# Designing a Minibinder Against a Hymenobacter BLUF Protein

The target is a BLUF domain-containing protein from the bacterium Hymenobacter; the sequence used may be only one domain of it. BLUF domains are known as blue-light sensors that hold a flavin. Every structure and every verdict here is computed, not measured at the bench, so whether any of these designs really binds is unknown.

Target sequence: MDSLHHIIYQSTAVMALSGPELERLLNQSRVHNQLAGVSGMLLYDGNRFLQVLEGPEVAVTHIFSRIVPDCRHTDVQVLANGPLAQRQFSAWSMGLVNYGICSKADFEDPLPAMLSVTDAALWMLLHDFQLNASRMQRYMAS

The binder is a 72-residue minibinder that meets the target through two helices.

Starting design: SELEEMKKEFEELEKLHKEFIIDYKKAEKDLKEAGNDNKVLQKKLAEILKRGNKLYAAFKKAYEKAVKEANQ

Predicted structure:
């Protein structure tokens, strides 16, 4: 078994993704990730992506190499790339937190999931993304 | 009041959080640009991560306290 590796990146969406487009992207990611032993989480706020990929180094690196040139985003910034002590999202081949325009019933508060995260740097990056997304949601909802 | 003290605590934590994010992103970028085997920059990042660990613990404690007081 290879050592556990993670890549965390943030990027700018080229245009807003519809619910069906997000679902299609997630379904494709989940199949590929499950087969490669990769877990993770995708955060989306209508403008930006933040994604965590966890798994064997070769698998994570390969998946990321296909993500970078994807035409749905630009300005890919790597926030972490290195060894990981333990999976943070082992229950998900790719989870989704969507801060886009949706009803309050569709908006899931990620705080309980973030409290289970034990990697402090990851927690801080997720918290930063959430704060900016929550401010955008408040402005758009009022 | 207790609510006002709690708001001040979270405001201070969020200030420290913003400073951490700036420092962390710069340190990660500097290490990547210099080569990931640069020991001086690895040490700088490790010190920032130690600050991050302390801040993370303070956030968890503050949230747990807030939840307890909401349930009373």
């Amino acid at each position: 078994m290879d050592s556990l590796h993670h890549i965390i990146y943030q990027s700018t969406a080229v245009m807003a993704l519809s619910g069906p487009e997000l679902e299609r992207l997630l379904n494709q990611s989940r199949v590929h990730n499950q087969l490669a032993g990769v877990s993770g989480m995708l955060l989306y706020d209508g403008n930006r992506f933040l994604q965590v990929l966890e798994g064997p180094e070769v698998a994570v690196t390969h998946i990321f190499s296909r993500i970078v040139p994807d035409c749905r985003h630009t300005d890919v910034q790597v926030l972490a790339n290195g060894p990981l002590a333990q999976r943070q999202f082992s229950a998900w081949s790719m989870g989704l937190v969507n801060y886009g325009i949706c009803s309050k019933a569709d908006f899931e508060d990620p705080l309980p999931a973030m409290l289970s995260v034990t990697d402090a740097a990851l927690w801080m990056l997720l918290h930063d993304f959430q704060l900016n997304a929550s401010r955008m949601q408040r402005y758009m909802a009022s | 009041s207790e609510l006002e003290e709690m708001k001040k605590e979270f405001e201070e934590l969020e200030k420290l959080h913003k400073e951490f994010i700036i420092d962390y992103k710069k340190a990660e970028k500097d290490l990547k640009e210099a080569g990931n085997d640069n020991k001086v920059l690895q040490k700088k990042l490790a010190e920032i991560l130690k600050r991050g660990n302390k801040l993370y613990a303070a956030f968890k404690k503050a949230y747990e306290k807030a939840v307890k007081e909401a349930n009373q």

The site centers on a target helix carrying W123, M124, L125, H127 and D128. A strand with L79 lies to one side, and the loop containing V117 lies near the start of that helix. The surface is mixed: greasy and aromatic side chains sit beside a histidine, an acid and exposed backbone.

In the starting model, binder helix 1 places H17, F20, I21 and Y24 along the target helix, with K25 and E28 reaching L79. Binder helix 2 adds L55, Y56, F59 and Y63, mostly around W123 and M124. Each mutant below is compared with the reference, meaning the best design so far. A mutant that ranks higher becomes the new reference.

## 1. L49F and F59L

This mutant makes two edits on helix 2, L49F and F59L, and it is a poorer predicted binder than the reference. In the reference, L49 only grazes the target's A121, while F59 lies against W123 and M124. With both edits in place, the model finds no placement it can trust. Losing an aromatic ring beside W123 may be part of the reason, but the two edits came together and neither can be blamed alone.

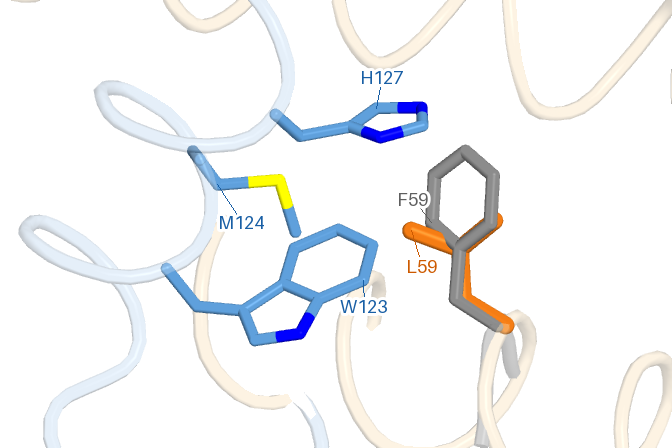
F59L laid onto the earlier design's pose, with the old side chain in gray, the new one in orange and target residues W123, M124 and H127 in blue. Only one of the repeated predictions is pictured each time, with dashes for its possible hydrogen bonds; the text follows the consensus of the predictions, so the two can differ.

## 2. L55K

The single edit L55K swaps a greasy side chain for a charged one in the middle of helix 2. Predicted affinity decreases sharply. L55 rests on the target's M124 in the reference, and the lysine mutant has no reliable docked position. A likely reason is polarity: a charged group is a poor partner for the greasy side chain of M124.

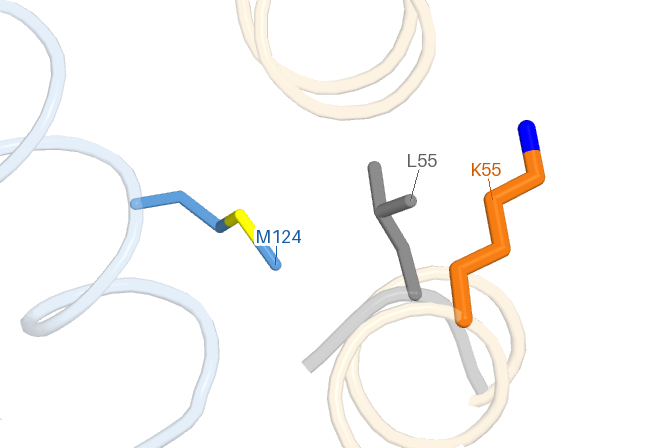
L55K laid onto the earlier design's pose, beside target residue M124.

## 3. I21V and Y56N

Here I21V trims helix 1 and Y56N shortens a side chain on helix 2. The pair scores far below the reference. I21 had touched the target's M124, L125 and D128. Y56 had packed against A120 and W123 and hydrogen-bonded to the backbone of V117. The model is no longer sure where the binder sits. Both edits remove bulk from the interface, which probably hurts, though their separate shares are unknown.

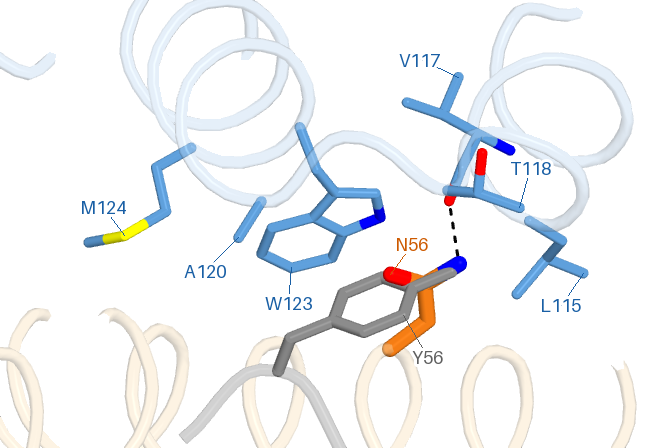
Y56N near target residues L115, V117, T118, A120, W123 and M124.

## 4. E14R and F20L

Both edits fall on helix 1: E14R reverses a charge, and F20L replaces an aromatic ring with a smaller greasy group. The result is a much poorer predicted binder. E14 had hydrogen-bonded to the target's H127, and F20 had covered M124. Neither contact can be relied on in the mutant, whose pose is uncertain. The new arginine would also bring positive charge toward the target's R135, a plausible penalty, but F20L could matter just as much.

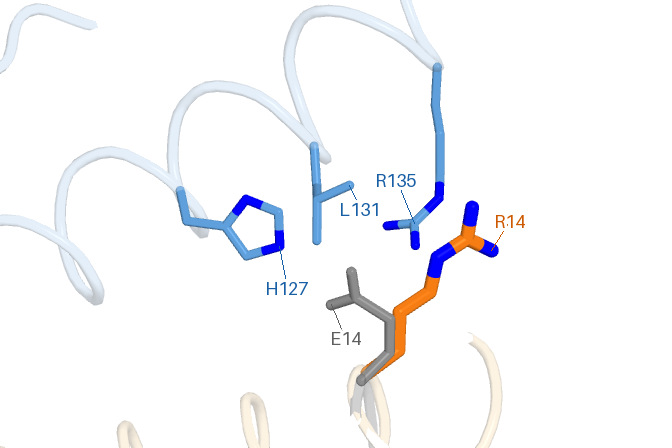
E14R laid onto the earlier design's pose, with target residues H127, L131 and R135.

## 5. Y56R

Y56R puts a long, positively charged side chain where a tyrosine had been. It scores above the reference, and the edit is carried forward. Y56 had packed on the target's A120 and W123 and bonded to the backbone of V117; R56 instead lies against T118 and W123. Nearby, L49 now meets A121, N53 meets A120 and F59 meets H127. These added contacts may account for the gain better than the arginine's own, which are no more numerous than the tyrosine's.

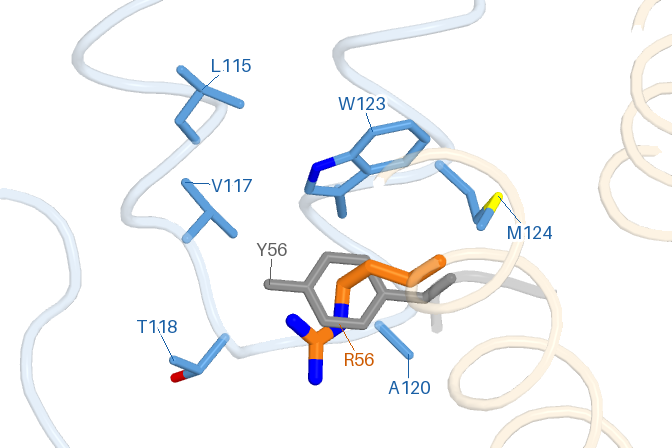
Y56R near target residues L115, V117, T118, A120, W123 and M124.

## 6. H17Q and L49D

This mutant combines H17Q on helix 1 with L49D on helix 2. It ranks about level with the reference, which stays in place. Q17 keeps its neighbor's-eye view of the target: it still bonds to the backbone of M124, still packs on M124, H127 and D128, and adds a hydrogen bond to H127. D49, however, gives up L49's contact with A121 and sits near the like-charged D119. Gains and losses may roughly cancel, but the pairing hides each edit's effect.

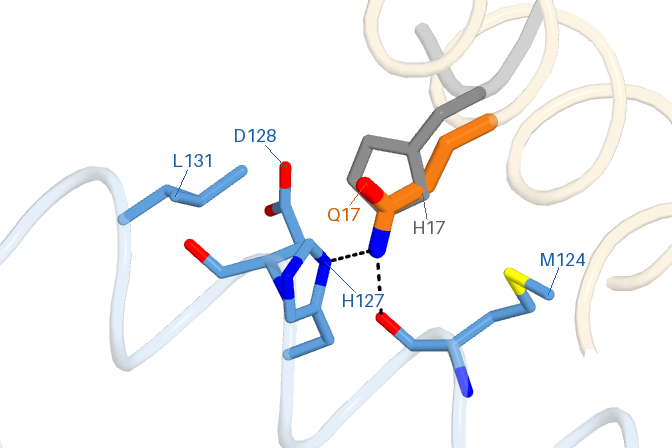
H17Q near target residues M124, H127, D128 and L131.

## 7. N53R

N53R exchanges a modest polar side chain on helix 2 for a much larger charged one. Predicted affinity falls steeply. In the reference, N53 packs against the target's small A120; in the mutant, the modelled complex loses its dependable arrangement. Size is the likeliest explanation, since arginine may be too bulky for this spot. An arginine is accepted at position 56 but not here, so the setting matters as much as the residue type.

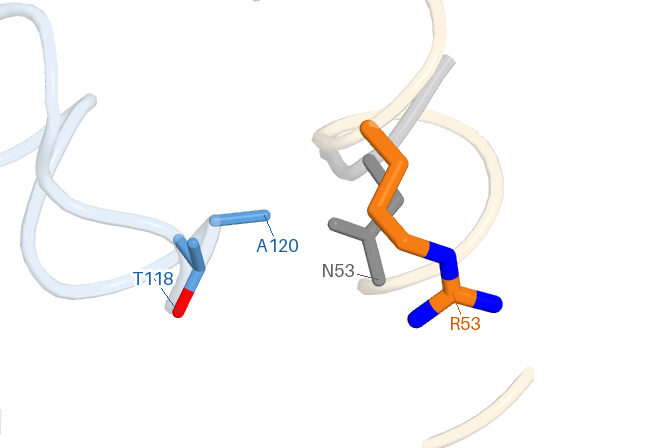
N53R near target residues T118 and A120.

## 8. K25V and F59Y

K25V replaces a charged side chain with a small greasy one on helix 1, and F59Y adds a hydroxyl to a ring on helix 2. Together they make a better predicted binder, and both edits join the reference. K25 had made only glancing contact with the target, whereas V25 sits firmly on L79. Y59 keeps F59's contacts with W123 and H127 and also reaches M124. Greasy V25 against greasy L79 is a sensible match, but the gain belongs to the pair.

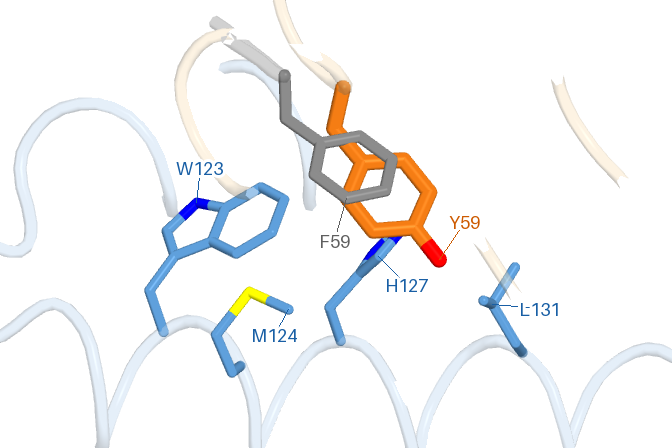
F59Y near target residues W123, M124, H127 and L131.

## 9. K32R and Y59F

K32R keeps the positive charge near the end of helix 1, while Y59F returns the ring at position 59 to phenylalanine. This mutant scores below the reference. R32 still packs on the target's N81 and gains a hydrogen bond to its backbone. F59 holds W123 and H127 but lets go of M124, and K18 loses its salt bridge with D128. The extra bond at N81 evidently does not make up for the rest, and the edits cannot be separated.

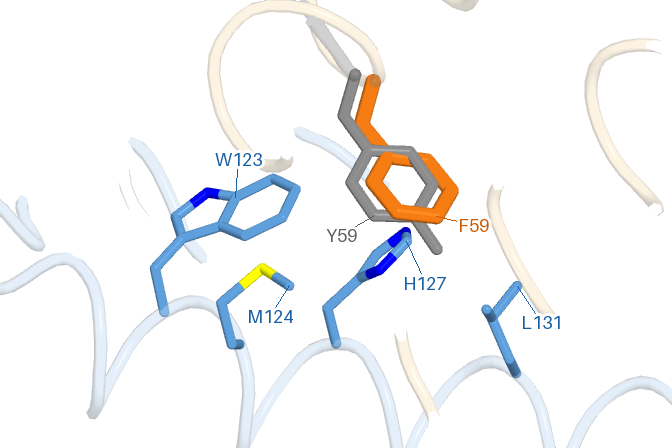
Y59F near target residues W123, M124, H127 and L131.

## 10. I21T

I21T puts a smaller, more polar side chain on helix 1. On its own, the edit gives a far poorer predicted binder. I21 packs against the target's M124 and L125 in the reference, and with threonine the model cannot settle on a convincing pose. The probable cause is the loss of greasy surface facing two greasy partners.

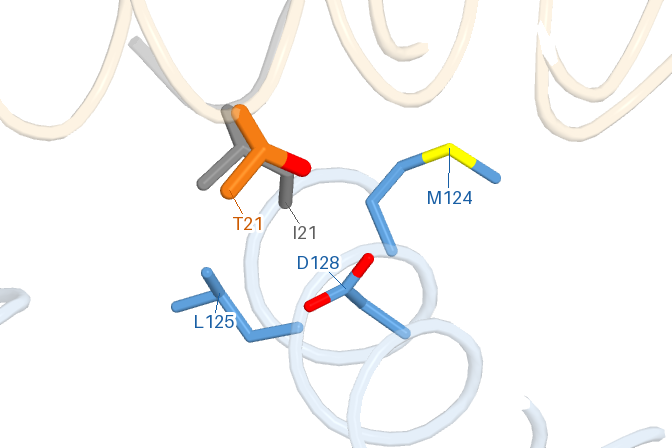
I21T near target residues M124, L125 and D128.

## 11. N36P

N36P changes the loop between the helices. The mutant ranks far below the reference. N36 touches the target's P83, while P36 has no lasting contact with the target at all. Losing one contact at the edge of the interface seems too little to explain so large a drop, and the contacts suggest no fuller reason.

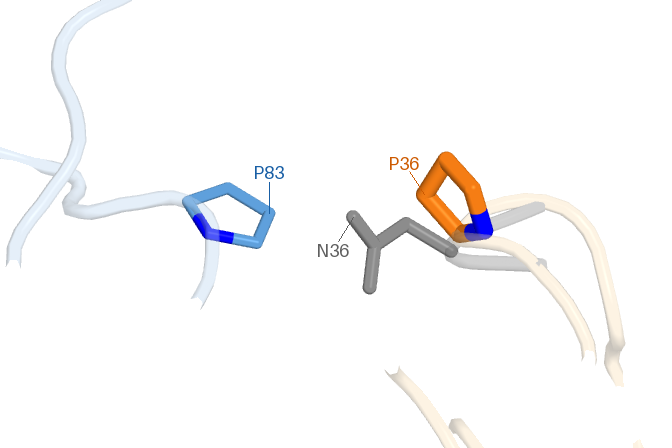
N36P near target residue P83.

## 12. V25T

V25T tests a side chain of similar size but greater polarity at position 25. Predicted affinity decreases, though not as drastically as for I21T. V25 packs on the target's L79, and T25 merely brushes it. Because size hardly changes, the added polarity is the likely culprit. This fits the idea that a greasy residue suits this position.

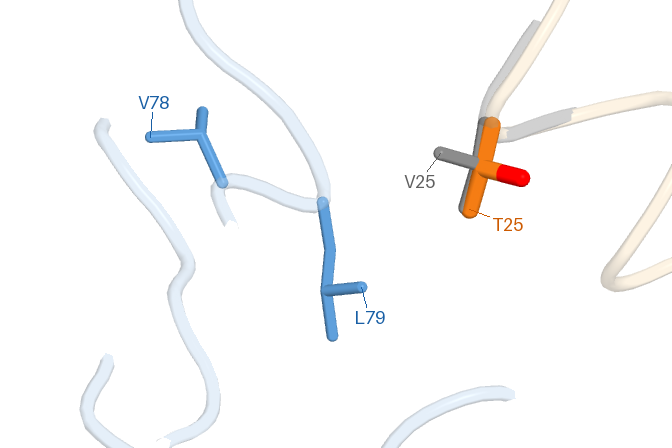
V25T near target residues V78 and L79.

## 13. E28R

E28R reverses the charge at position 28 and lengthens the side chain. It is a better predicted binder than the reference, and R28 is carried forward. E28 had packed on the target's A80 and hydrogen-bonded to the backbone of N81. R28 keeps A80, gives up the N81 bond, and gains both packing and a hydrogen bond at H6. The longer reach to H6 may outweigh what is lost, including K18's salt bridge with D128.

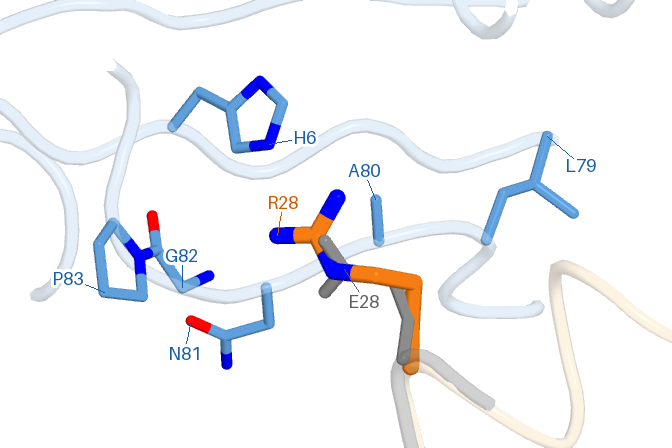
E28R near target residues H6, L79, A80, N81, G82 and P83.

## 14. F10I and F20H

Two helix 1 phenylalanines change here: F10I and F20H. The mutant scores far below the reference. F10 hardly meets the target, just skimming M140, while F20 packs on A121 and M124. With the edits, no trustworthy pose remains. Since F20 had the larger role, putting a more polar ring against M124 is a reasonable suspect, but F10I may contribute too.

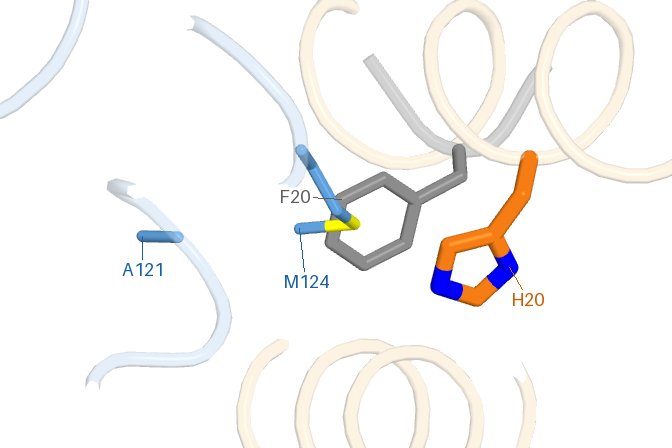
F20H near target residues A121 and M124.

## 15. R56H

R56H replaces the arginine at position 56 with a shorter, aromatic side chain. The mutant is nearly indistinguishable from the reference in predicted affinity, so R56 stays. R56 packs on the target's A120 and W123 and bonds to the backbone of T118. H56 keeps the packing and loses the bond, while E14 picks up a contact with L131. The bond to T118 therefore seems to add little by itself.

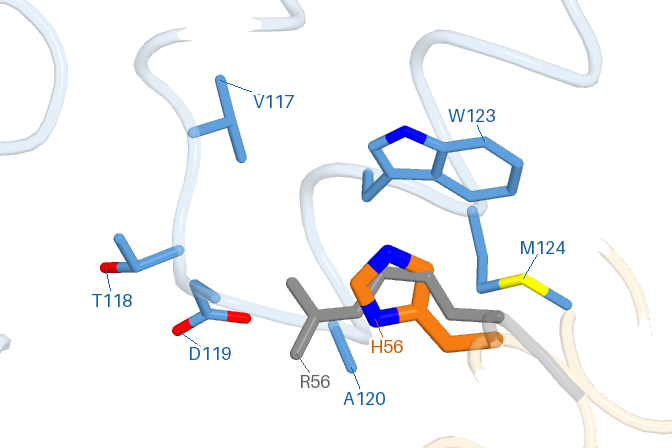
R56H near target residues V117, T118, D119, A120, W123 and M124.

## 16. R56M

R56M tries an uncharged, greasy side chain at the same position. It, too, comes out about even with the reference, which is unchanged. M56 packs on the target's A120 and W123 just as R56 does, again without the hydrogen bond to T118. With arginine, histidine and methionine ranking alike, the shared packing looks more important than charge or hydrogen bonding.

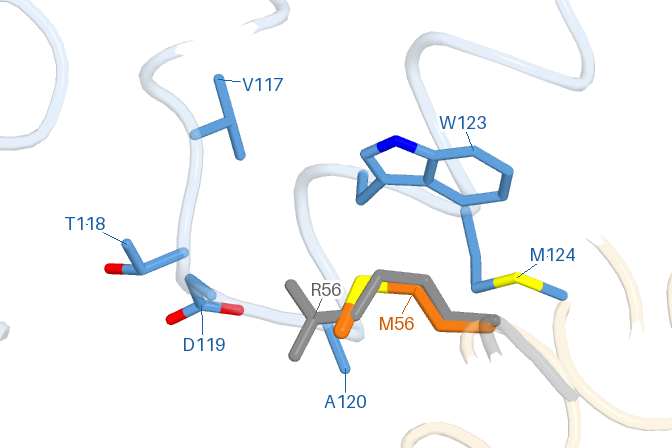
R56M near target residues V117, T118, D119, A120, W123 and M124.

## 17. R28V

R28V swaps a long charged side chain for a short greasy one. Predicted affinity drops heavily. R28 packs on the target's H6 and A80 and hydrogen-bonds to H6; the valine mutant yields no pose worth relying on. Valine can neither form that side-chain hydrogen bond nor extend as far, which probably explains much of the loss.

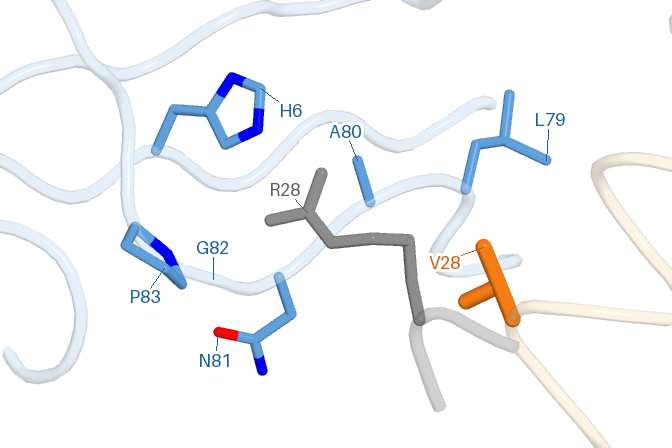
R28V near target residues H6, L79, A80, N81, G82 and P83.

## 18. R28T

R28T also shortens position 28 but keeps a polar group. It is a poorer predicted binder than the reference, with a smaller loss than R28V. T28 hydrogen-bonds to the backbone of the target's L79, but the contacts with H6 and A80 are gone. A polar group seems to help here, yet threonine is likely too short to replace arginine's reach.

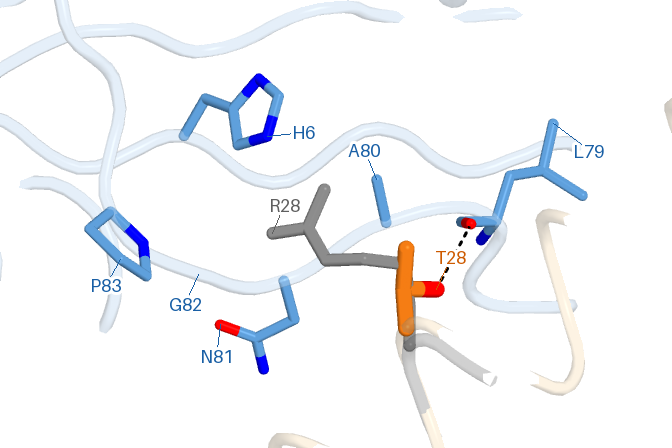
R28T near target residues H6, L79, A80, N81, G82 and P83.

## 19. L49M

L49M trades one greasy side chain for another on helix 2. Its score is close to the reference's, so L49 remains. L49 only skims the target's A121, while M49 packs on it more fully. That extra contact brings no clear predicted benefit, perhaps because A121 is small and offers little surface to cover.

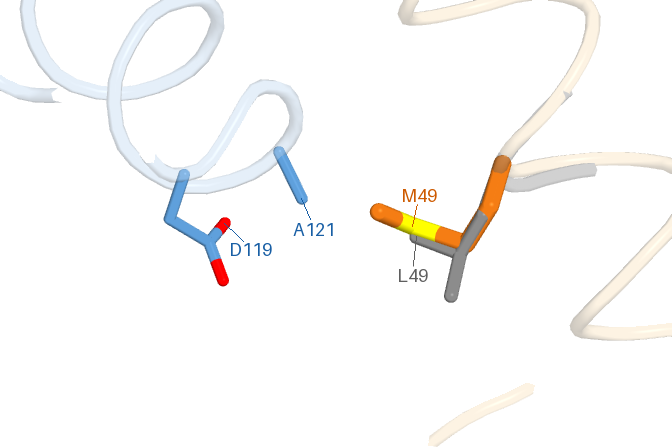
L49M near target residues D119 and A121.

## The final design

The best design carries four edits from the start: K25V, E28R, Y56R and F59Y. It is a far better predicted binder than the starting design, and its modelled interface is confident.

Final design: SELEEMKKEFEELEKLHKEFIIDYVKARKDLKEAGNDNKVLQKKLAEILKRGNKLRAAYKKAYEKAVKEANQ

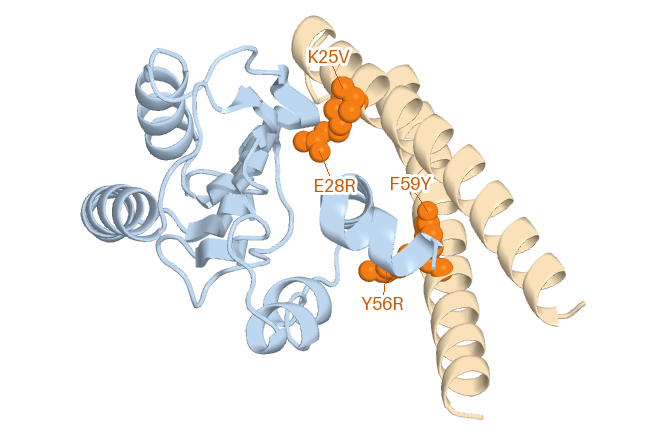
The whole final complex, with the target in pale blue, the binder in pale orange and the side chains that differ from the start as orange spheres.

## What this target wants from a binder

The predictions favor a greasy core against the target's M124 and its neighbors. Isoleucine at 21 and leucine at 55 are the clearest cases, since a single polar or charged replacement at either is heavily penalized. Phenylalanine at 20 also looks valuable, though its replacements were always paired with another edit. Tyrosine at 59 fits W123, M124 and H127 well, with the same caution. H17 bonds to the backbone of M124, and glutamine can do the same.

At the strand, the needs differ between neighboring positions. Position 25 favors a small greasy side chain on L79, and valine beats threonine there. Position 28 favors a long side chain that can hydrogen-bond: arginine reaches H6, while valine and threonine both rank lower.

Position 56 is more forgiving. Arginine, histidine and methionine score alike, and all pack on A120 and W123. Position 49, at the margin of A121, also tolerates change, so it offers little obvious room for improvement.

The predictions advise against a bulky charged residue at 53, beside A120, and against proline at 36 in the loop. They also suggest caution with positive charge at 14, near R135, though that edit was never tested alone. Y24 and Y63 touch the target in the final model but were never varied, so their importance remains open.